# Side-chain replacements in a nanobody against the FRAS1 Calx-beta domain

The starting design was a 123-residue nanobody that lay with its CDR3 along a strand of the Calx-beta domain of mouse FRAS1, an extracellular matrix protein. All structures and binding outcomes here came from prediction, and none was measured.

Target sequence: ATVTISNDEDAPTIEFEEAAYQVREPAGPEAIAVLSIKVIRRGDQNRTSKIRCSTRDGSAQSGVDYYPKSRVLKFSPGVDHIFFKVEILSNEDREWHESFSLVLG

Starting nanobody: EVQLVESGGGVVQPGGSLRLSCAASGFTFSDLNLYWYRQAAGIERELIASIDDDGDTRYVDSVKGRFTISRDNSENTMYLQMNSLRAEDTGLYYCAALYVGDLPRYRVLDLYWGQGTLVTVSS

Predicted starting complex, target first:
């Protein structure tokens, strides 16, 4: 017979709550939309974890369609999620869907 | 009751400096995204600098390197240090805020506005 001993404290993983997010641009230049992106740590939560979370342009352009952001997220012991907030800008010149990416690491 | 009160405006010669303050009350200051706008005569007001609840700062090109936005959460106050002032910096400067605490996944928010403080750059 074989006895398998498994590590009962998995190494932590950090990931976004969703694979994709859809938002509408705000109406008018003095309204601001905020996308609050939940970043989740699973596995071993007894230690501090740090990871950089950043925006990356796609068809949406930083400074025009959204404000770019890059920040080290620090998960203190016991913390299983952090919100990463991105401001979405009004762009009256476009009618097509535009996208940007979120990157961990 | 939410209030934003600007101070520090005045008359200054070109090349001079001013520091604007914005005192905020009526919400948890550390949950605010904060903004400075300016409005010259006959022009729509424009965003010139911002500092979010995480402390990340942003500037329009016309003020980069001359203006510095900062916040002091222990004093519930945001600042704008303005150096190397030019005549075109003349205008009414507004503090503005978004409350981003307890934010659902996506929300369109309206800014809270101060009354404005006048900066005049002239000889």
């Amino acid at each position: 017979a074989t006895v398998t001993i498994s590590n009962d404290e998995d190494a932590p993983t950090i990931e976004f709550e969703e694979a994709a997010y859809q938002v509408r641009e705000p109406a008018g230049p003095e309204a601001i939309a905020v996308l609050s992106i939940k970043v989740i740590r699973r596995g071993d939560q007894n230690r501090t974890s740090k990871i950089r979370c950043s925006t990356r342009d796609g068809s949406a352009q930083s400074g025009v369609d959204y404000y770019p952001k890059s920040r080290v997220l620090k998960f203190s012991p016991g913390v299983d999620h952090i919100f990463f907030k991105v401001e979405i800008l009004s762009n009256e010149d476009r009618e097509w869907h535009e996208s940007f990416s979120l990157v961990l690491g | 009751e939410v209030q934003l009160v600007e101070s520090g405006g005045g008359v200054v010669q070109p090349g001079g400096s001013l520091r604007l303050s914005c005192a905020a009350s009526g919400f948890t200051f550390s949950d605010l995204n904060l903004y400075w706008y300016r409005q010259a005569a006959g022009i729509e007001r424009e965003l010139i600098a911002s500092i979010d609840d995480d402390g990340d700062t942003r500037y329009v090109d016309s003020v980069k390197g001359r203006f510095t936005i900062s916040r002091d959460n222990s004093e519930n106050t945001m600042y704008l240090q303005m150096n190397s002032l030019r005549a075109e910096d003349t205008g009414l400067y507004y503090c503005a805020a978004l409350y981003v605490g307890d934010l659902p996944r996506y929300r369109v928010l309206d800014l809270y506005w101060g009354q404005g403080t006048l900066v005049t750059v002239s000889s």

Numbering ran sequentially along each chain, without an antibody scheme. In CDR3, Arg105, Arg107 and Leu109 paired backbone to backbone with target Ser36, Val34 and Ile32, while Tyr106 rested against target Val23, Arg24 and Ala33. The CDR2 aspartates formed salt bridges with target Lys69, Arg71 and Lys85. In CDR1, Asn33 and Tyr35 hydrogen-bonded to target Glu87.

Each mutant was built from, and compared with, the best nanobody so far, called the parent.

## Leu98 to Ile

Leu98 to Ile was classed as neutral for predicted affinity. Both isomers leaned on target Ile32 from the base of CDR3, so moving the branch point apparently mattered little. The parent stayed.

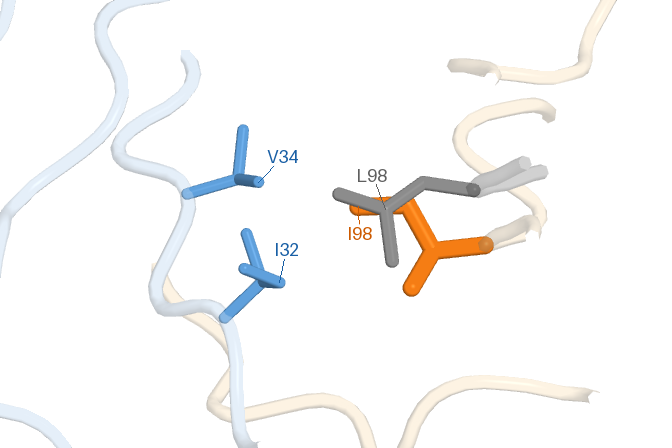
Leu98 to Ile beside target Ile32 and Val34, with the old side chain gray, the new one orange and target residues blue. Dashes in these pictures mark polar contacts in a single prediction; the description keeps to bonds found in a majority of the models.

## Pro104 to Thr and Arg107 to Glu

With Pro104 to Thr and Arg107 to Glu, the mutant was predicted to outperform the parent. Pro104 had only grazed target Ser36, whereas Thr104 lay against target Phe83. Glu107 kept the backbone bond to target Val34, and Leu103 gained one to target Ser36. Removing proline may have let the loop settle, though neither replacement was tested alone. Both were carried forward.

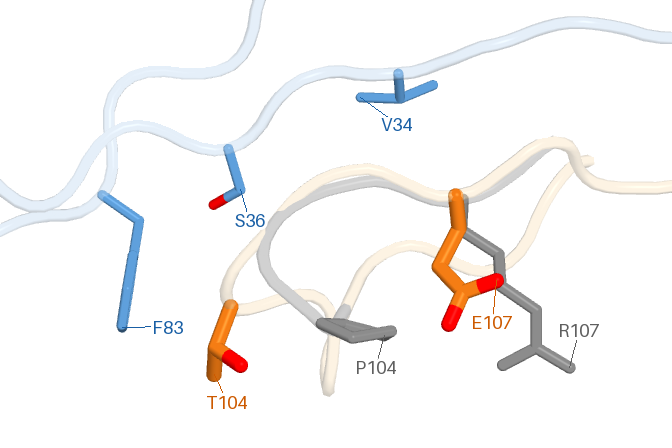
Pro104 to Thr and Arg107 to Glu near target Val34, Ser36 and Phe83.

## Arg58 to Ile and Leu98 to Thr

With Arg58 to Ile and Leu98 to Thr in place, modelled binding was weaker than the parent's. In CDR2, Ile58 still met target Tyr67, but the smaller, polar Thr98 scarcely reached target Ile32. Arg105 also lost its backbone bond to target Ser36. Either replacement could have been responsible.

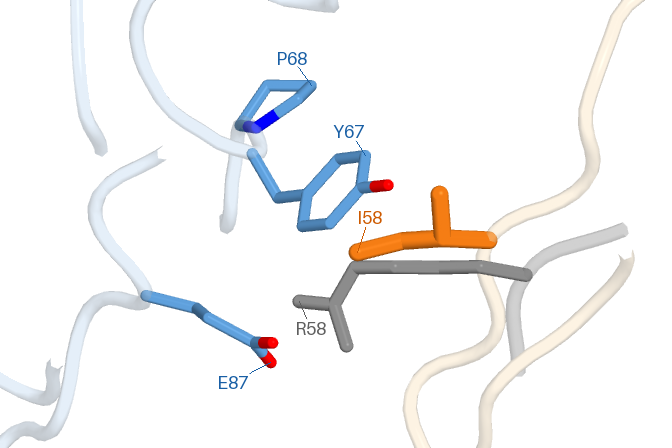
Arg58 to Ile near target Tyr67, Pro68 and Glu87.

## Arg58 to Tyr and Arg105 to Gly

Arg58 to Tyr with Arg105 to Gly was computed to be affinity-neutral. Tyr58 extended the contact with target Tyr67 to Gly63 and Pro68. Gly105 retained the backbone bond to target Ser36, suggesting that this position worked mainly through its main chain. Neither was kept.

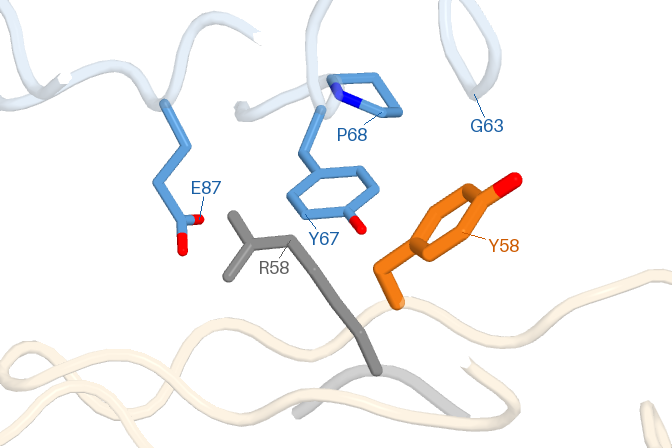
Arg58 to Tyr near target Gly63, Tyr67 and Pro68.

## Asp54 to Trp and Leu111 to Pro

Given Asp54 to Trp and Leu111 to Pro, the mutant was expected to bind better than the parent. Position 54 gave up a salt bridge to target Lys69 but kept its backbone bond to target Arg71, and the indole reached target Leu73, Ile82 and Phe84. Pro111 touched target Ile32 as leucine had. Covering the hydrophobic patch was the likelier cause, although it was not isolated. This mutant became the parent.

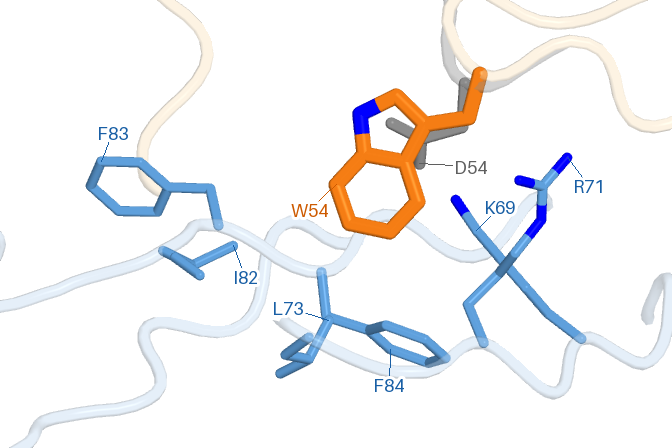
Asp54 to Trp among target Lys69, Arg71, Leu73, Ile82 and Phe84.

## Arg58 to Leu and Arg105 to Gln

After Arg58 to Leu and Arg105 to Gln, predicted binding was weaker. Leu58 stayed on target Tyr67 but could not donate arginine's hydrogen bond to the backbone of target Pro68. Gln105 preserved the pairing with target Ser36, which pointed tentatively to position 58.

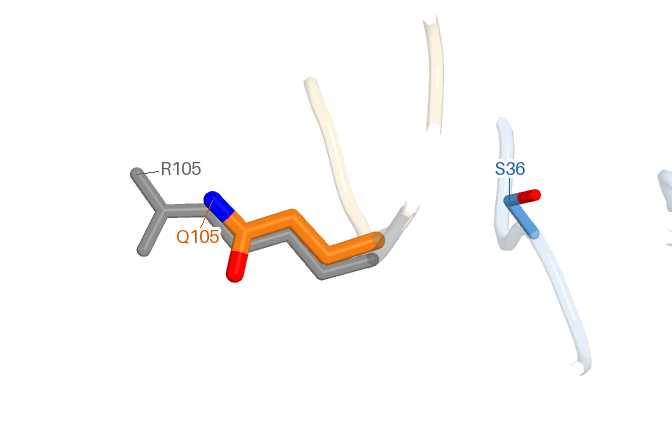
Arg105 to Gln beside target Ser36.

## Asp56 to Tyr

Asp56 to Tyr was classed as affinity-reducing in the prediction. The ring lay against target Lys69 and Arg71, but the salt bridge to that arginine disappeared, and Trp54 lost touch with target Lys69. Added bulk seemed a poor exchange for complementary charge.

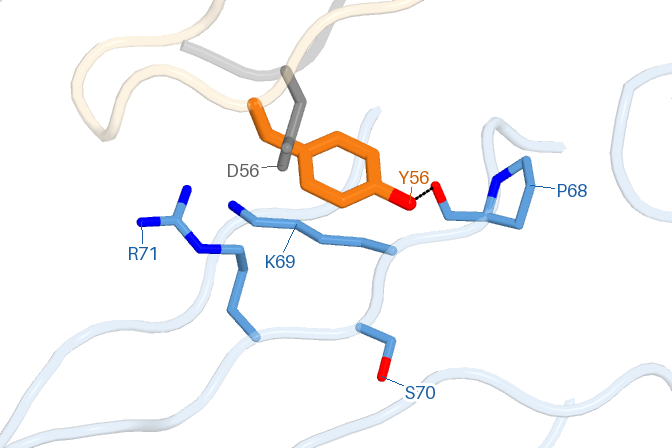
Asp56 to Tyr near target Lys69 and Arg71.

## Arg58 to Tyr and Glu107 to Arg

Against Arg58 to Tyr with Glu107 to Arg, the parent remained the better predicted binder. Tyr58 spread over target Gly63, Tyr67 and Pro68 without arginine's hydrogen bond, and Trp54 left target Phe84. Because Tyr58 had been tolerated earlier, suspicion fell on the restored positive charge at 107, although its unchanged backbone bond to target Val34 offered no explanation.

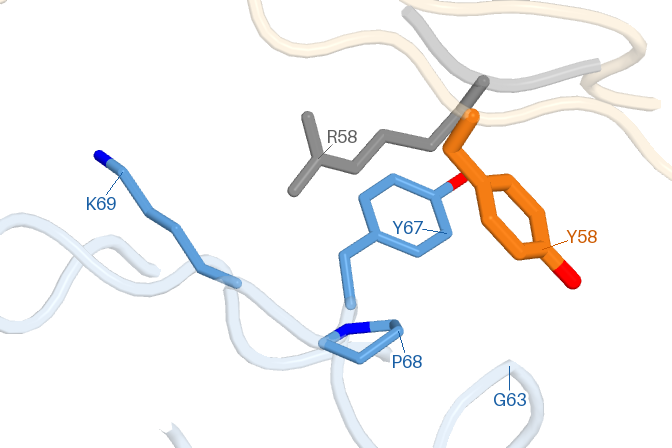
Arg58 to Tyr beside target Gly63, Tyr67, Pro68 and Lys69.

## Asp56 to Gln

With Asp56 to Gln in place, computed binding was weaker. Glutamine touched target Lys69 and hydrogen-bonded to the backbone of target Pro68, but forfeited the salt bridge to target Arg71. As with tyrosine, new neutral contacts apparently could not make up for the charge.

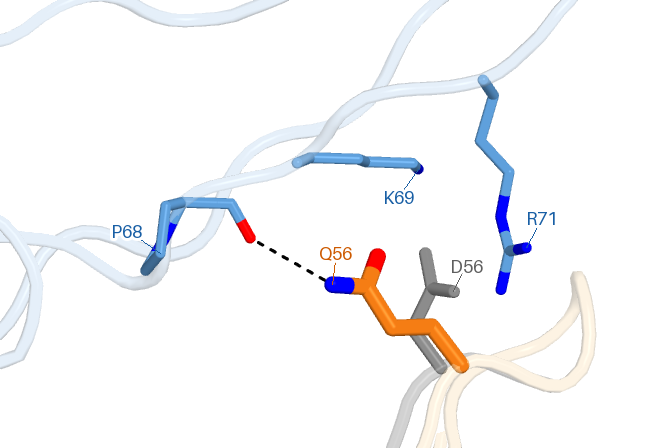
Asp56 to Gln near target Pro68, Lys69 and Arg71.

## Leu98 to Val

Leu98 to Val was predicted to enhance affinity. Valine met target Ile32 just as leucine had, and Val108 slipped off target Ala33, so the contacts did not explain the gain. A compact, fully nonpolar side chain may simply have fitted better. Val98 joined the parent.

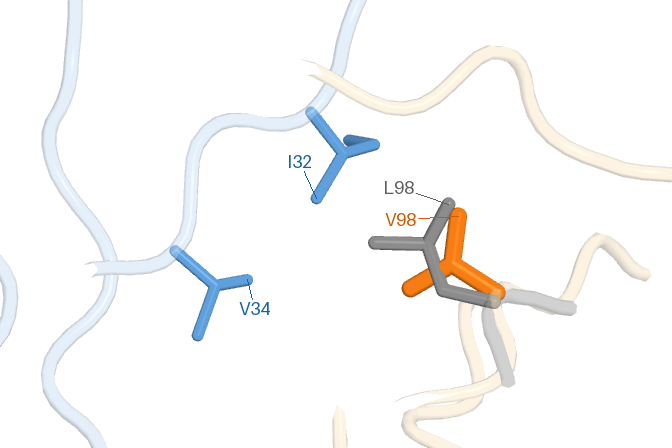
Leu98 to Val beside target Ile32 and Val34.

## Arg58 to Lys and Val108 to Leu

Arg58 to Lys with Val108 to Leu left the parent ahead in modelled binding. Lys58 kept the contact with target Tyr67 and the bond to target Pro68, while Leu108 reached target Ala33 as well as Pro26. Tyr106 lost target Ile88, but little else accounted for the decline.

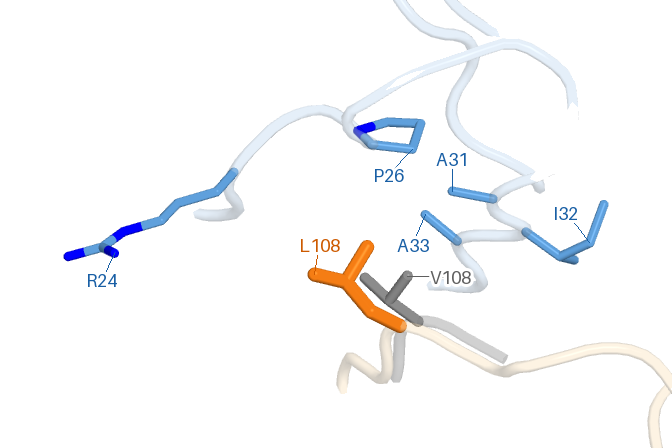
Val108 to Leu near target Pro26 and Ala33.

## Arg105 to Gly and Tyr106 to Pro

With Arg105 to Gly and Tyr106 to Pro, predicted binding fell below the parent's. Pro106 touched target Gln22, Val23 and Leu35, but lost tyrosine's contacts with target Ala33, Val34 and Ile88 and its hydrogen bond to the backbone of target Arg24. Gly105 no longer paired with target Ser36. Glycine had been tolerated before, making proline the likelier cause.

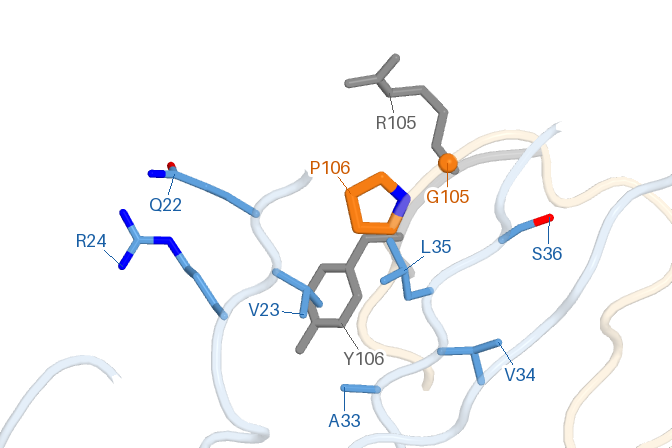
Arg105 to Gly and Tyr106 to Pro near target Val23, Arg24, Leu35 and Ser36.

## Arg58 to Ser and Pro111 to Asp

Arg58 to Ser with Pro111 to Asp was computed to reduce affinity sharply. Ser58 still touched target Tyr67 but lost the bond to target Pro68. Asp111 only skimmed target Glu30, Ala31 and Ile32, and Val98 also came off that isoleucine. A carboxylate probably suited neither the nonpolar surface nor the nearby glutamate, though the replacements' effects were not separated.

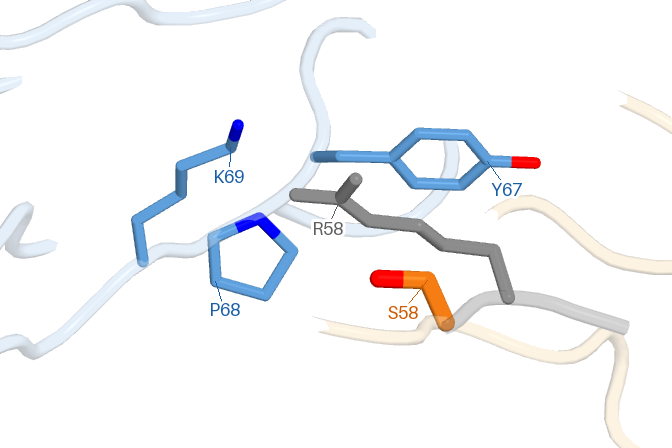
Arg58 to Ser near target Tyr67, Pro68 and Lys69.

## Tyr35 to Thr and Leu103 to Tyr

Against Tyr35 to Thr with Leu103 to Tyr, the parent was predicted to be by far the better binder. Tyr35 had contacted target Ile32 and hydrogen-bonded to target Glu87, while the shorter threonine made no lasting contact. Position 103 moved from target Val34 and Ser36 to Phe83 and Lys85, losing its backbone bond, and Thr104 lost target Phe83. Both changes plausibly contributed.

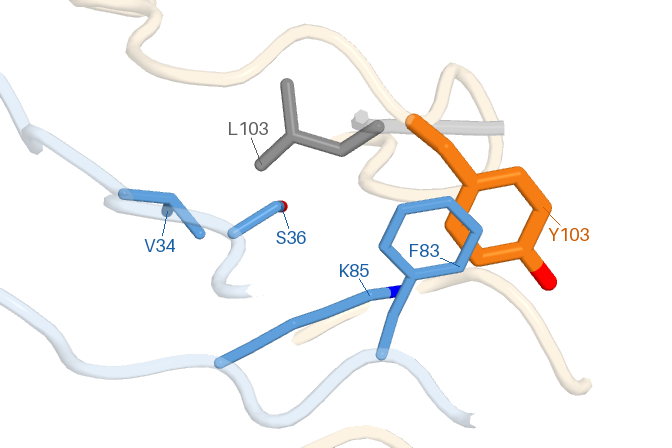
Leu103 to Tyr among target Val34, Ser36, Phe83 and Lys85.

## Gly55 to Ile and Leu109 to Ala

With Gly55 to Ile and Leu109 to Ala in place, modelled binding was weaker. Position 55 still only brushed target Arg71, and Ala109 kept the backbone bond to target Ile32. The contacts gave no clear reason, though the CDR2 turn may have needed glycine's flexibility.

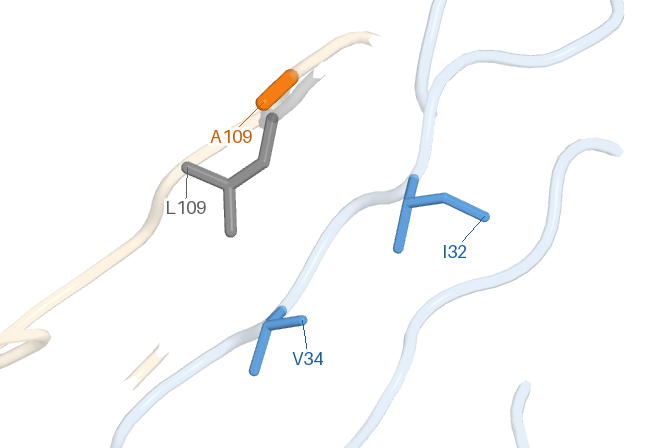
Leu109 to Ala beside target Ile32 and Val34.

## Arg58 to Tyr and Glu107 to Gln

Arg58 to Tyr with Glu107 to Gln was neutral for predicted affinity. Tyr58 lay on target Tyr67 and Pro68, this time retaining the hydrogen bond to the latter. Gln107 kept the pairing with target Val34, suggesting that a negative charge was not essential there. The parent was retained.

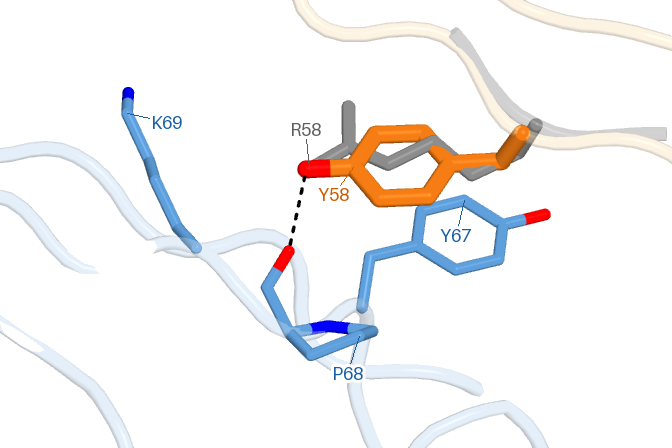
Arg58 to Tyr near target Tyr67, Pro68 and Lys69.

## Tyr106 to Phe and Val108 to Leu

Given Tyr106 to Phe and Val108 to Leu, the mutant was expected to roughly match the parent. Phe106 lost the hydrogen bond to target Arg24 but preserved most of the ring's packing, and Leu108 added target Ala33. The ring seemed more important than its hydroxyl, although new contacts from framework Tyr37 to target Pro29 and Glu30 may have compensated. Neither replacement was kept.

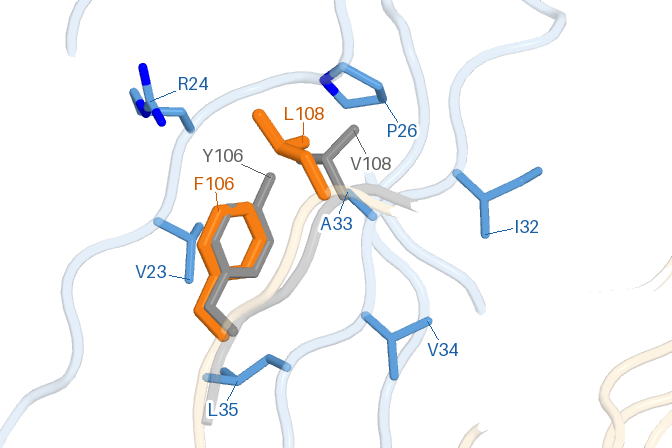
Tyr106 to Phe and Val108 to Leu near target Val23, Arg24, Pro26 and Ala33.

## Asp53 to Thr and Tyr106 to Pro

After Asp53 to Thr and Tyr106 to Pro, computed binding was much weaker. Thr53 lost the salt bridge to target Lys85, Pro106 held only target Val23 and Leu35, and Arg105 came unpaired from target Ser36. The drop exceeded that of the earlier Pro106 mutant, hinting that the salt bridge mattered too.

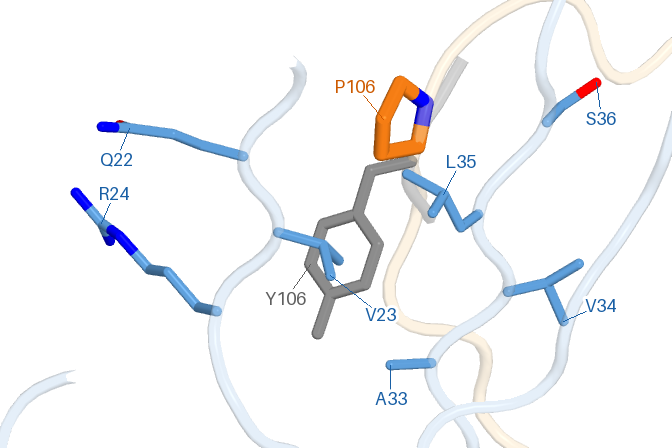
Tyr106 to Pro near target Val23, Arg24 and Leu35.

## Tyr106 to Arg

Tyr106 to Arg was predicted to reduce affinity greatly. Arginine abandoned tyrosine's contacts and hardly reached target Val34 and Leu35, while Arg105 again lost its bond to target Ser36. This largely nonpolar site appeared ill suited to a flexible, charged side chain.

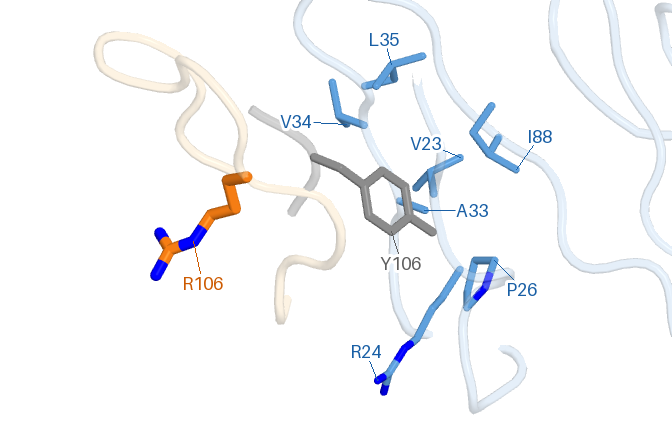
Tyr106 to Arg among target Val23, Ala33, Val34, Leu35 and Ile88.

## The final design and what the target favored

The best design carried Asp54 to Trp, Leu98 to Val, Pro104 to Thr, Arg107 to Glu and Leu111 to Pro. It was predicted to bind far better than the start, with a confidently modelled interface.

Final nanobody: EVQLVESGGGVVQPGGSLRLSCAASGFTFSDLNLYWYRQAAGIERELIASIDDWGDTRYVDSVKGRFTISRDNSENTMYLQMNSLRAEDTGLYYCAAVYVGDLTRYEVLDPYWGQGTLVTVSS

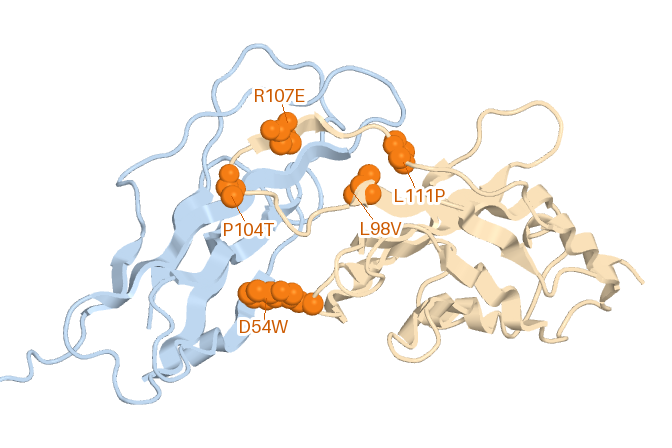
The final complex, with the target pale blue, the nanobody pale orange and side chains that differ from the start as orange spheres.

The predictions favored a CDR3 whose backbone at 105, 107 and 109 paired with the target strand from Ile32 to Ser36, anchored by an aromatic ring at 106. Glutamate or glutamine seemed preferable to arginine at 107, and Thr104 supplied contact with target Phe83. Around target Ile32, the favored design placed compact, nonpolar Val98 and Pro111, together with Tyr35, which also bonded to target Glu87.

In CDR2, the predictions favored tryptophan at 54 over target Leu73, Ile82 and Phe84, flanked by aspartates facing target Lys69, Arg71 and Lys85. Arginine or tyrosine at 58 suited target Tyr67, whereas every mutant with another residue there fared worse, always alongside a second replacement.

The clearest things to avoid, each tested alone, were removing the charge at 56 and placing arginine at 106. Paired replacements also argued, less directly, against proline at 106, aspartate at 111, and giving up Asp53, Tyr35 or Leu103. Extra contacts alone did not reliably improve predicted binding.